Substitutions in a minibinder against L-dopachrome isomerase

The target is L-dopachrome isomerase from Desulfobacterales.

Target sequence: MPYLNIETNQKIKDETILSEVSAFMARLLNKPENYIMISITDQKTMMFAGKADPTALIQLKSIGLSTEQCKEIAPKMNTFFESLLSVSGDRIYIDMIDIDRQMFAWNGKTFG

Starting binder sequence: SAARRALERMRALLDAGRLAETEAAWHEFRREHGRNLTPANREFLNEIQFELFEKMAEERERRQ

Backbone model:
């Protein structure tokens, strides 16, 4: 039940970006695409390290996300989003959060 | 088709380990063909892009 939110000061011109991100994340997490939500906010006013140069914040929330999985997927996400967003990899934060299934809901029901 | 032929070339670059050229081809492909993919070609693209960025991450780790 992953949710991926992307915030960047870059302009996103490519309308296929959501399908590409969705497919990449499905393979990365070994989850059906049916369970994945992607959102992108572009052209956001942002500063990182005192500079308004290209930067991105990526937030992944998923039920059952382990610290070991986070270590495995972080470098792959970094190379993908660096290329996709045209943001240097050292200006990307990836925030990964394990969701309690009793506190996450779909279609009027929790997962727990 | 032109899209299929481009994907096959991209796959060949990736299999040869030519990561920078594969990445450039991936960007060009998305610009030229991204809106008009058959389901089969979309699946092929999705496979190639995952492997590309997985290998790029592995290459970067070796350099650290």
């Amino acid at each position: 039940m992953p949710y991926l939110n992307i915030e960047t000061n870059q302009k996103i011109k490519d309308e296929t970006i959501l399908s590409e991100v969705s497919a990449f994340m499905a393979r990365l997490l070994n989850k059906p695409e049916n369970y994945i939500m992607i959102s992108i906010t572009d052209q956001k006013t942002m500063m990182f390290a005192g500079k308004a140069d290209p930067t991105a914040l990526i937030q992944l929330k998923s039920i059952g996300l382990s610290t070991e999985q986070c270590k495995e997927i972080a470098p792959k996400m970094n190379t993908f989003f660096e290329s996709l967003l045209s943001v240097s990899g050292d200006r990307i934060y990836i925030d990964m959060i394990d969701i309690d299934r009793q506190m996450f809901a779909w279609n009027g029901k929790t997962f727990g | 088709s032109a899209a299929r032929r481009a994907l096959e070339r991209m796959r060949a670059l990736l299999d040869a380990g030519r990561l920078a050229e594969t990445e450039a081809a991936w960007h060009e492909f998305r610009r030229e063909h991204g809106r008009n993919l058959t389901p089969a070609n979309r699946e092929f693209l999705n496979e190639i892009q995952f492997e590309l960025f997985e290998k790029m991450a592995e290459e970067r780790e070796r350099r650290q």

The structures and binding changes described here were all predicted by computer for each variant, not measured.

1. G34->L, in a binder loop, was predicted to make little difference relative to the starting design, which remained the template for the next step. The glycine had only grazed target T16, whereas leucine lay against both T16 and E20. Meanwhile, binder R30 lost its salt bridge to target D14, so the added packing may have been offset by the lost charge pair.

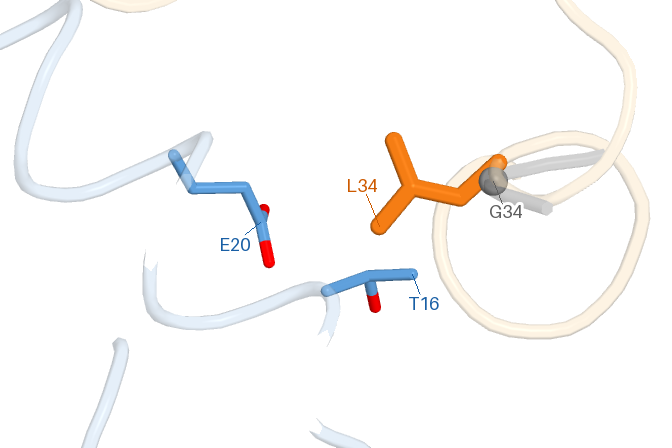
G34->L beside target T16 and E20, with the old side chain in gray, the new one in orange and target residues in blue. Only one of the repeated predictions is pictured each time, with dashes for its possible hydrogen bonds; the discussion ignores those that don't recur across predictions.

2. R30->M, in the binder's second helix, was predicted to destabilize the complex, and the template kept its arginine. R30 had rested against target E20 and formed salt bridges with both D14 and E20. Methionine preserved the packing but had no charge to offer either carboxylate. Binder R35 picked up a salt bridge to D14, which apparently did not make up the loss.

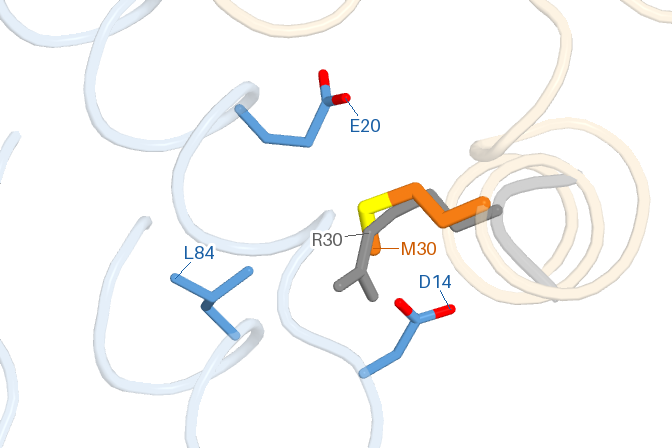
R30->M with target D14, E20 and L84.

3. N46->K, in the binder's third helix, ranked level with the template and was not kept. Like the asparagine, lysine sat against target A23, and it also reached a salt bridge with target E33. The backbone hydrogen bond between binder F53 and target T79 disappeared. Exposed salt bridges often yield little because water competes for both partners, which may have applied here.

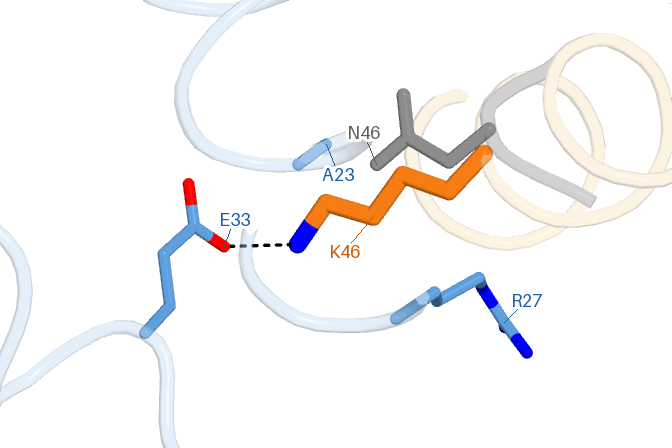
N46->K with target A23, R27 and E33.

4. E47->D, also in the third helix, left the predicted stability essentially unchanged. The glutamate had made only marginal contact with target R27, while the shorter aspartate formed a salt bridge with it. Once again an extra charge pair brought no clear benefit, and the template stayed as it was.

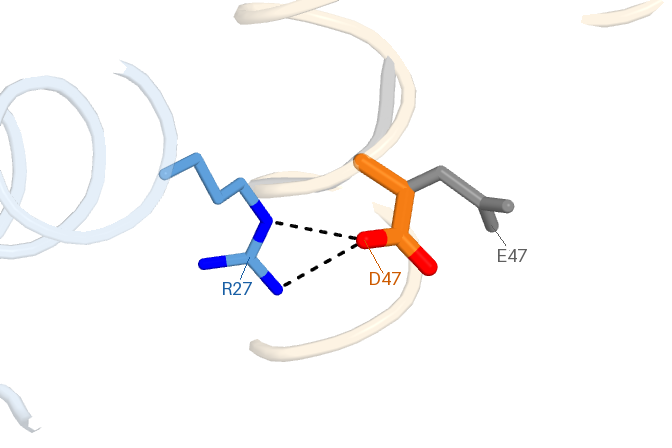
E47->D next to target R27.

5. R30->F was expected to hurt binding severely and was discarded. The ring made contact with target T16, I17 and E20, but the arginine's salt bridges to D14 and E20 were gone, and binder R35 again took over D14. Both hydrophobic replacements had now fallen short, suggesting that this acidic patch needed a positive partner more than additional packing. A rigid ring against a carboxylate may have been especially unfavorable.

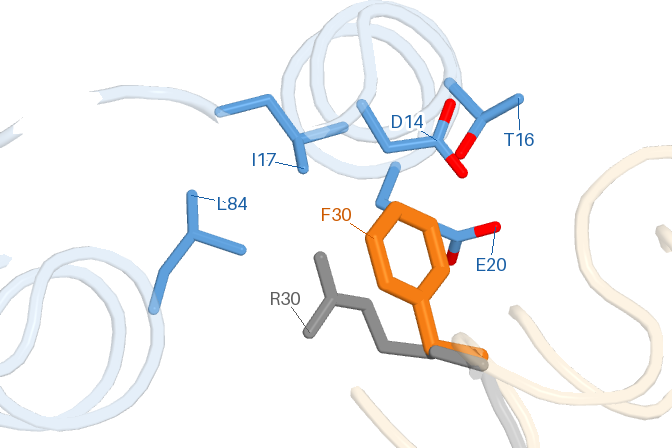
R30->F with target D14, T16, I17, E20 and L84.

6. Q49->N, in the third helix, ranked worse than the template, so glutamine stayed. Q49 had hydrogen-bonded to the backbone of target E20. Asparagine carries the same amide on a side chain one methylene shorter, and it merely brushed target E20, F24 and F80. The likely problem was reach, and a new contact between binder R60 and target T79 did not compensate.

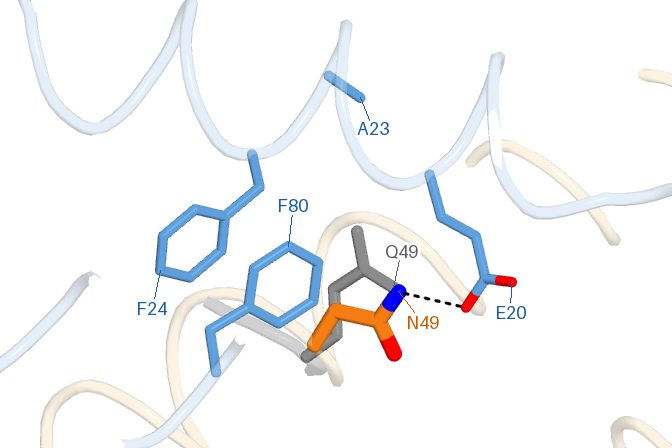
Q49->N among target E20, A23, F24 and F80.

7. R35->Q, in the binder loop, was predicted to be neutral and was not adopted. In this template the arginine only skimmed target T16, and glutamine was similarly distant from target E15 and T16. With so little interaction before or after, there was presumably little to gain or lose.

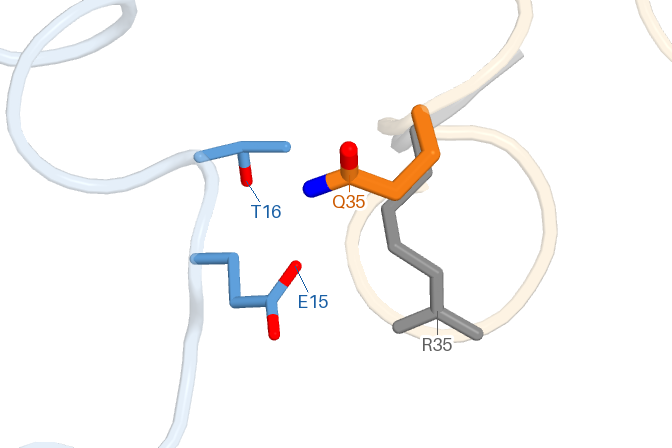
R35->Q near target E15 and T16.

8. E47->R was expected neither to help nor to hurt, and the template was unchanged. Where the glutamate had hardly met target R27, the new arginine lay against it, bringing two positive charges close together. Since neither attraction in step 4 nor potential repulsion here shifted the ranking appreciably, position 47 seemed largely indifferent to charge.

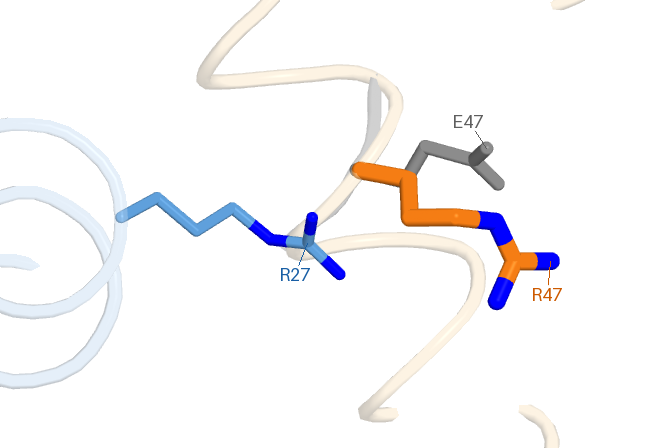
E47->R next to target R27.

9. F53->L, in the third helix, was predicted to destabilize the complex strongly and was dropped. The phenylalanine had nestled among target F24, T79, F80 and S83, with a backbone hydrogen bond to T79. The leucine variant could not be placed reliably on the target, so its contacts could not be interpreted. Hydrophobicity alone appeared insufficient at a site lined by two target aromatic rings.

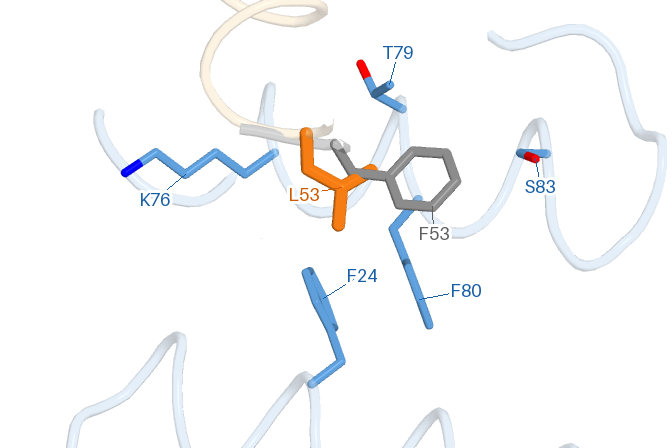
F53->L with target F24, K76, T79, F80 and S83.

10. F53->S ranked far below the template and was also set aside. Serine kept the backbone hydrogen bond to target T79 and a contact with F80, but gave up the packing against F24, T79 and S83. Elsewhere, binder W26 traded target F80 for S83, binder H27 lost a hydrogen bond to S83, and binder Q49 lost its bond to the target E20 backbone. The large ring probably held the surrounding interface in register as well as filling its own site.

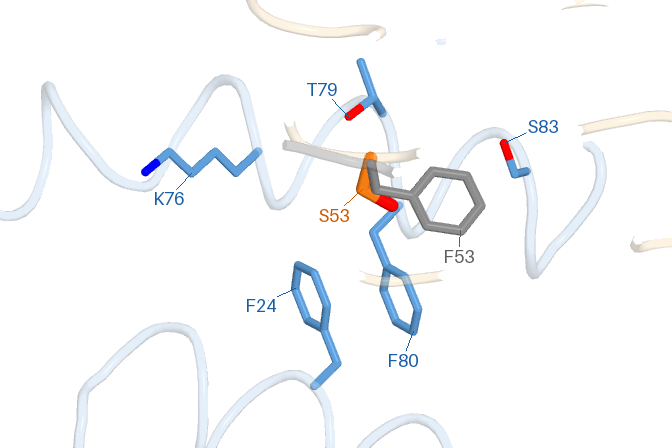
F53->S with target F24, K76, T79, F80 and S83.

11. E54->Y, in the third helix, was predicted to stabilize the complex, and this variant became the template. The glutamate had both lain against target K76 and formed a salt bridge with it. Tyrosine kept the packing, while binder E61 supplied a new salt bridge to K76. Binder A57 shifted its contact from target P75 to T79, and binder F53 lost its backbone hydrogen bond to T79. An aromatic face suits a lysine's long aliphatic chain, so the gain may have come from covering K76 while still pairing its charge.

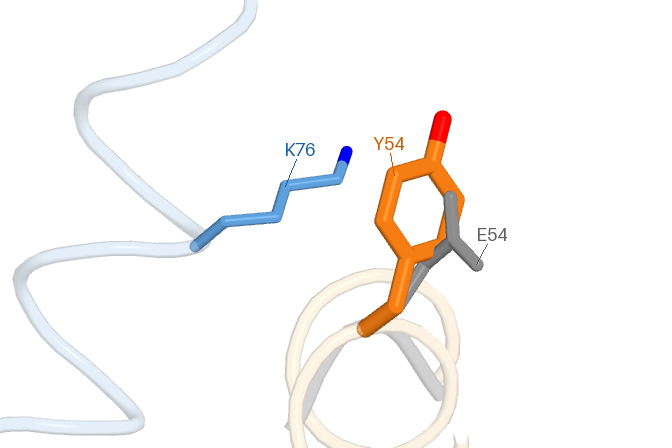
E54->Y against target K76.

12. R35->Q, now made in the Y54 template, again produced no appreciable change in rank and was not kept. In this background the arginine formed a salt bridge with target E15, which glutamine replaced with a hydrogen bond and some packing. Binder E58 also gained contact and a salt bridge with target K76. The charge pair at E15 looked replaceable.

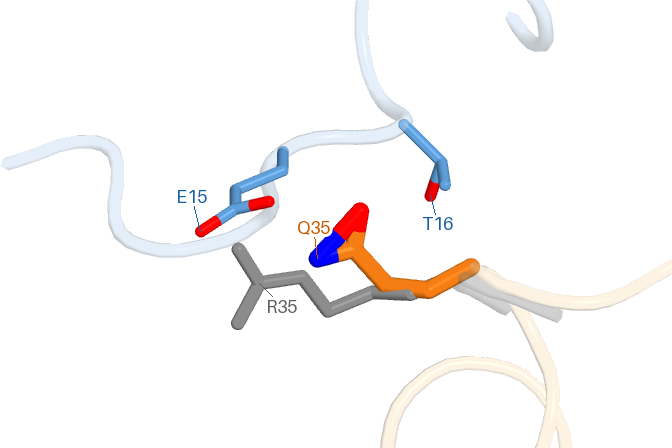
R35->Q in the Y54 template, with target E15 and T16.

13. R35->I had no clear effect on predicted binding either, and the template retained R35. Isoleucine rested against target E15 but could offer it neither a salt bridge nor a side-chain hydrogen bond. Charged, polar and hydrophobic residues had all performed alike here, implying that this loop position contributed little.

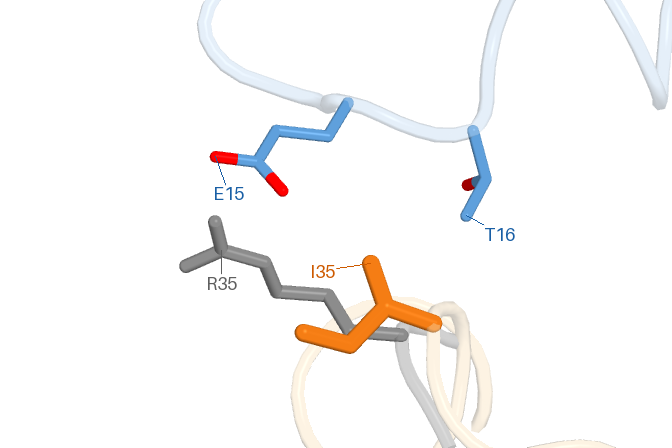
R35->I with target E15 and T16.

14. N46->Y was expected to help binding and was carried forward with Y54 as the new template. Asparagine had contacted only target A23, whereas tyrosine spread across S19, E20 and A23, about one turn of the target helix. Binder Q49 also gained packing against target F80. Lysine had added a salt bridge at this position without benefit in the earlier template, so broad coverage of the helix surface was the more plausible source of improvement.

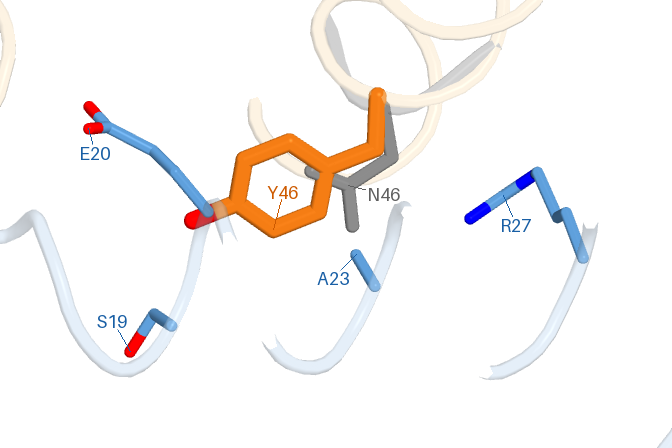
N46->Y with target S19, E20, A23 and R27.

15. E61->A, near the end of the third helix, ranked about the same as the template and was not adopted. The glutamate had touched target P75 and formed a salt bridge with K76, while alanine made no persistent target contact. That salt bridge was apparently dispensable, which suggested that the gain in step 11 owed more to the tyrosine itself than to E61.

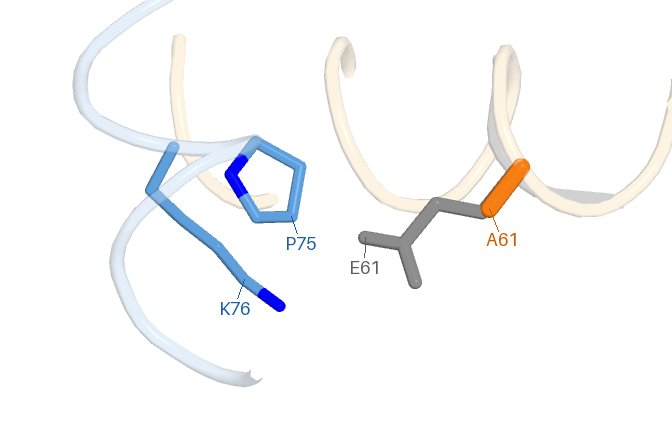
E61->A with target P75 and K76.

16. Q49->R was predicted to be strongly destabilizing and was discarded. In the template, glutamine hydrogen-bonded to the target E20 backbone and lay against target F80. With arginine there was no trustworthy model of the complex. A longer, charged side chain may have been hard to accommodate beside the aromatic surface, and together with the asparagine result this pointed to a narrow requirement for length and polarity.

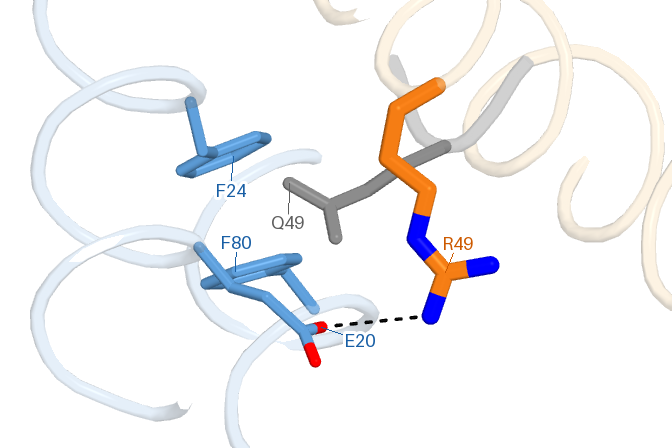
Q49->R with target E20, F24 and F80.

17. E23->L, in the second helix, was expected to hurt, so the template kept its glutamate. E23 had hydrogen-bonded to target S83, which leucine scarcely reached. Binder H27 also lost its hydrogen bond to S83 and simply rested against it. The serine was thus deprived of both polar partners, a plausible reason for the decline.

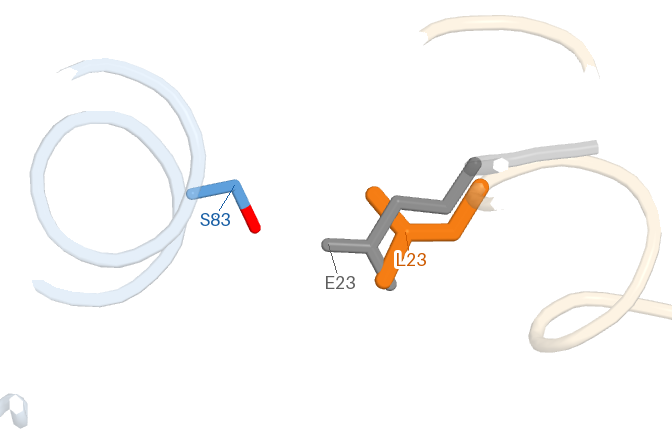
E23->L next to target S83.

18. E23->D ranked much worse than the template and was not kept. Aspartate preserved the charge, but its shorter side chain may have been unable to make the glutamate's hydrogen bond to target S83. The variant's position on the target was too uncertain to check this, and the contacts did not explain why it fared worse than leucine.

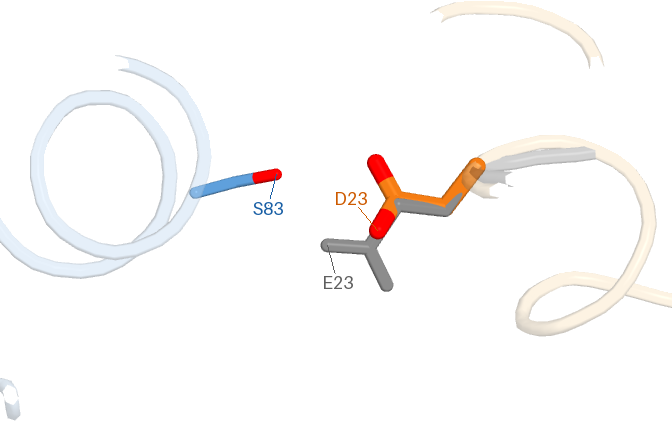
E23->D with target S83, the variant overlaid on the template's pose.

19. F53->T was predicted to destabilize the complex greatly, leaving the template unchanged. No dependable binding arrangement emerged once the ring that contacted target F24, T79, F80 and S83 was removed. Threonine is small, polar and a comparatively poor helix former. Leucine and serine had also fared badly, so the missing aromatic ring was the simplest common explanation.

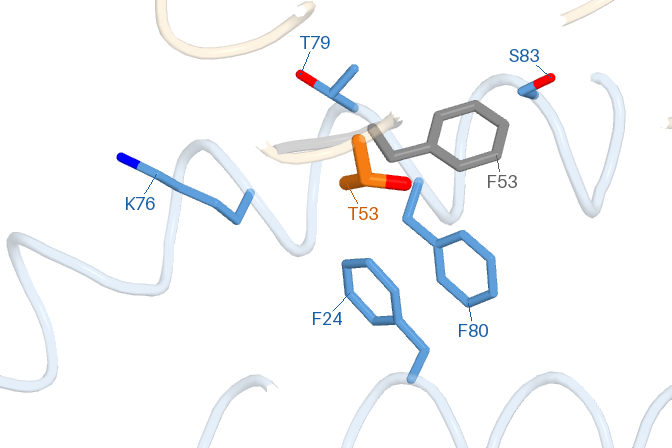
F53->T with target F24, K76, T79, F80 and S83, the variant overlaid on the template's pose.

The best design overall was the template from step 14, carrying N46->Y/E54->Y. It ranked better than the starting design, and its interface was predicted with confidence.

Final binder sequence: SAARRALERMRALLDAGRLAETEAAWHEFRREHGRNLTPANREFLYEIQFELFYKMAEERERRQ

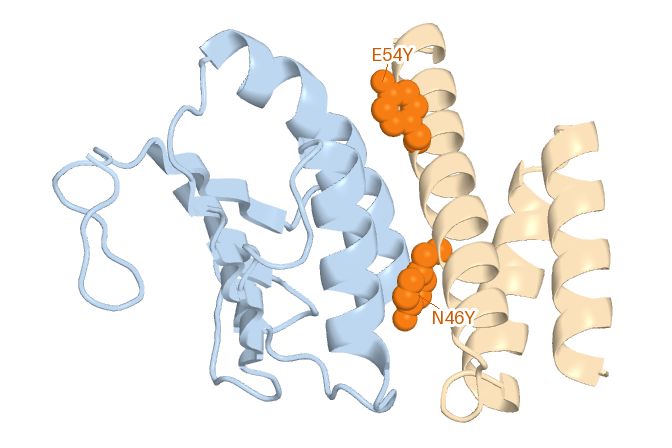
The final complex, with the target in pale blue, the binder in pale orange and the side chains of N46->Y/E54->Y as orange spheres.

For this target, the predictions favored an aromatic center bordered by well-placed polar side chains. Binder position 53 needed its phenylalanine against target F24, T79, F80 and S83. Binder W26, against target F80 and L84, and F50, against target F24, R27 and L28, completed that center, although neither was varied. Around it, the predictions preferred arginine at binder position 30 for target D14 and E20, glutamine at 49 for the target E20 backbone, and glutamate at 23 for target S83. The gains came from tyrosines on the flanks, at binder position 46 over target S19, E20 and A23, and at 54 against target K76.

The changes to avoid, by these predictions, were replacing the ring at binder position 53 with a smaller side chain, making 30 or 23 hydrophobic, shortening 23 or 49, and putting arginine at 49. Binder positions 34, 35, 47 and 61 tolerated the substitutions tried, and making or breaking salt bridges at the edges of the interface had little predicted effect.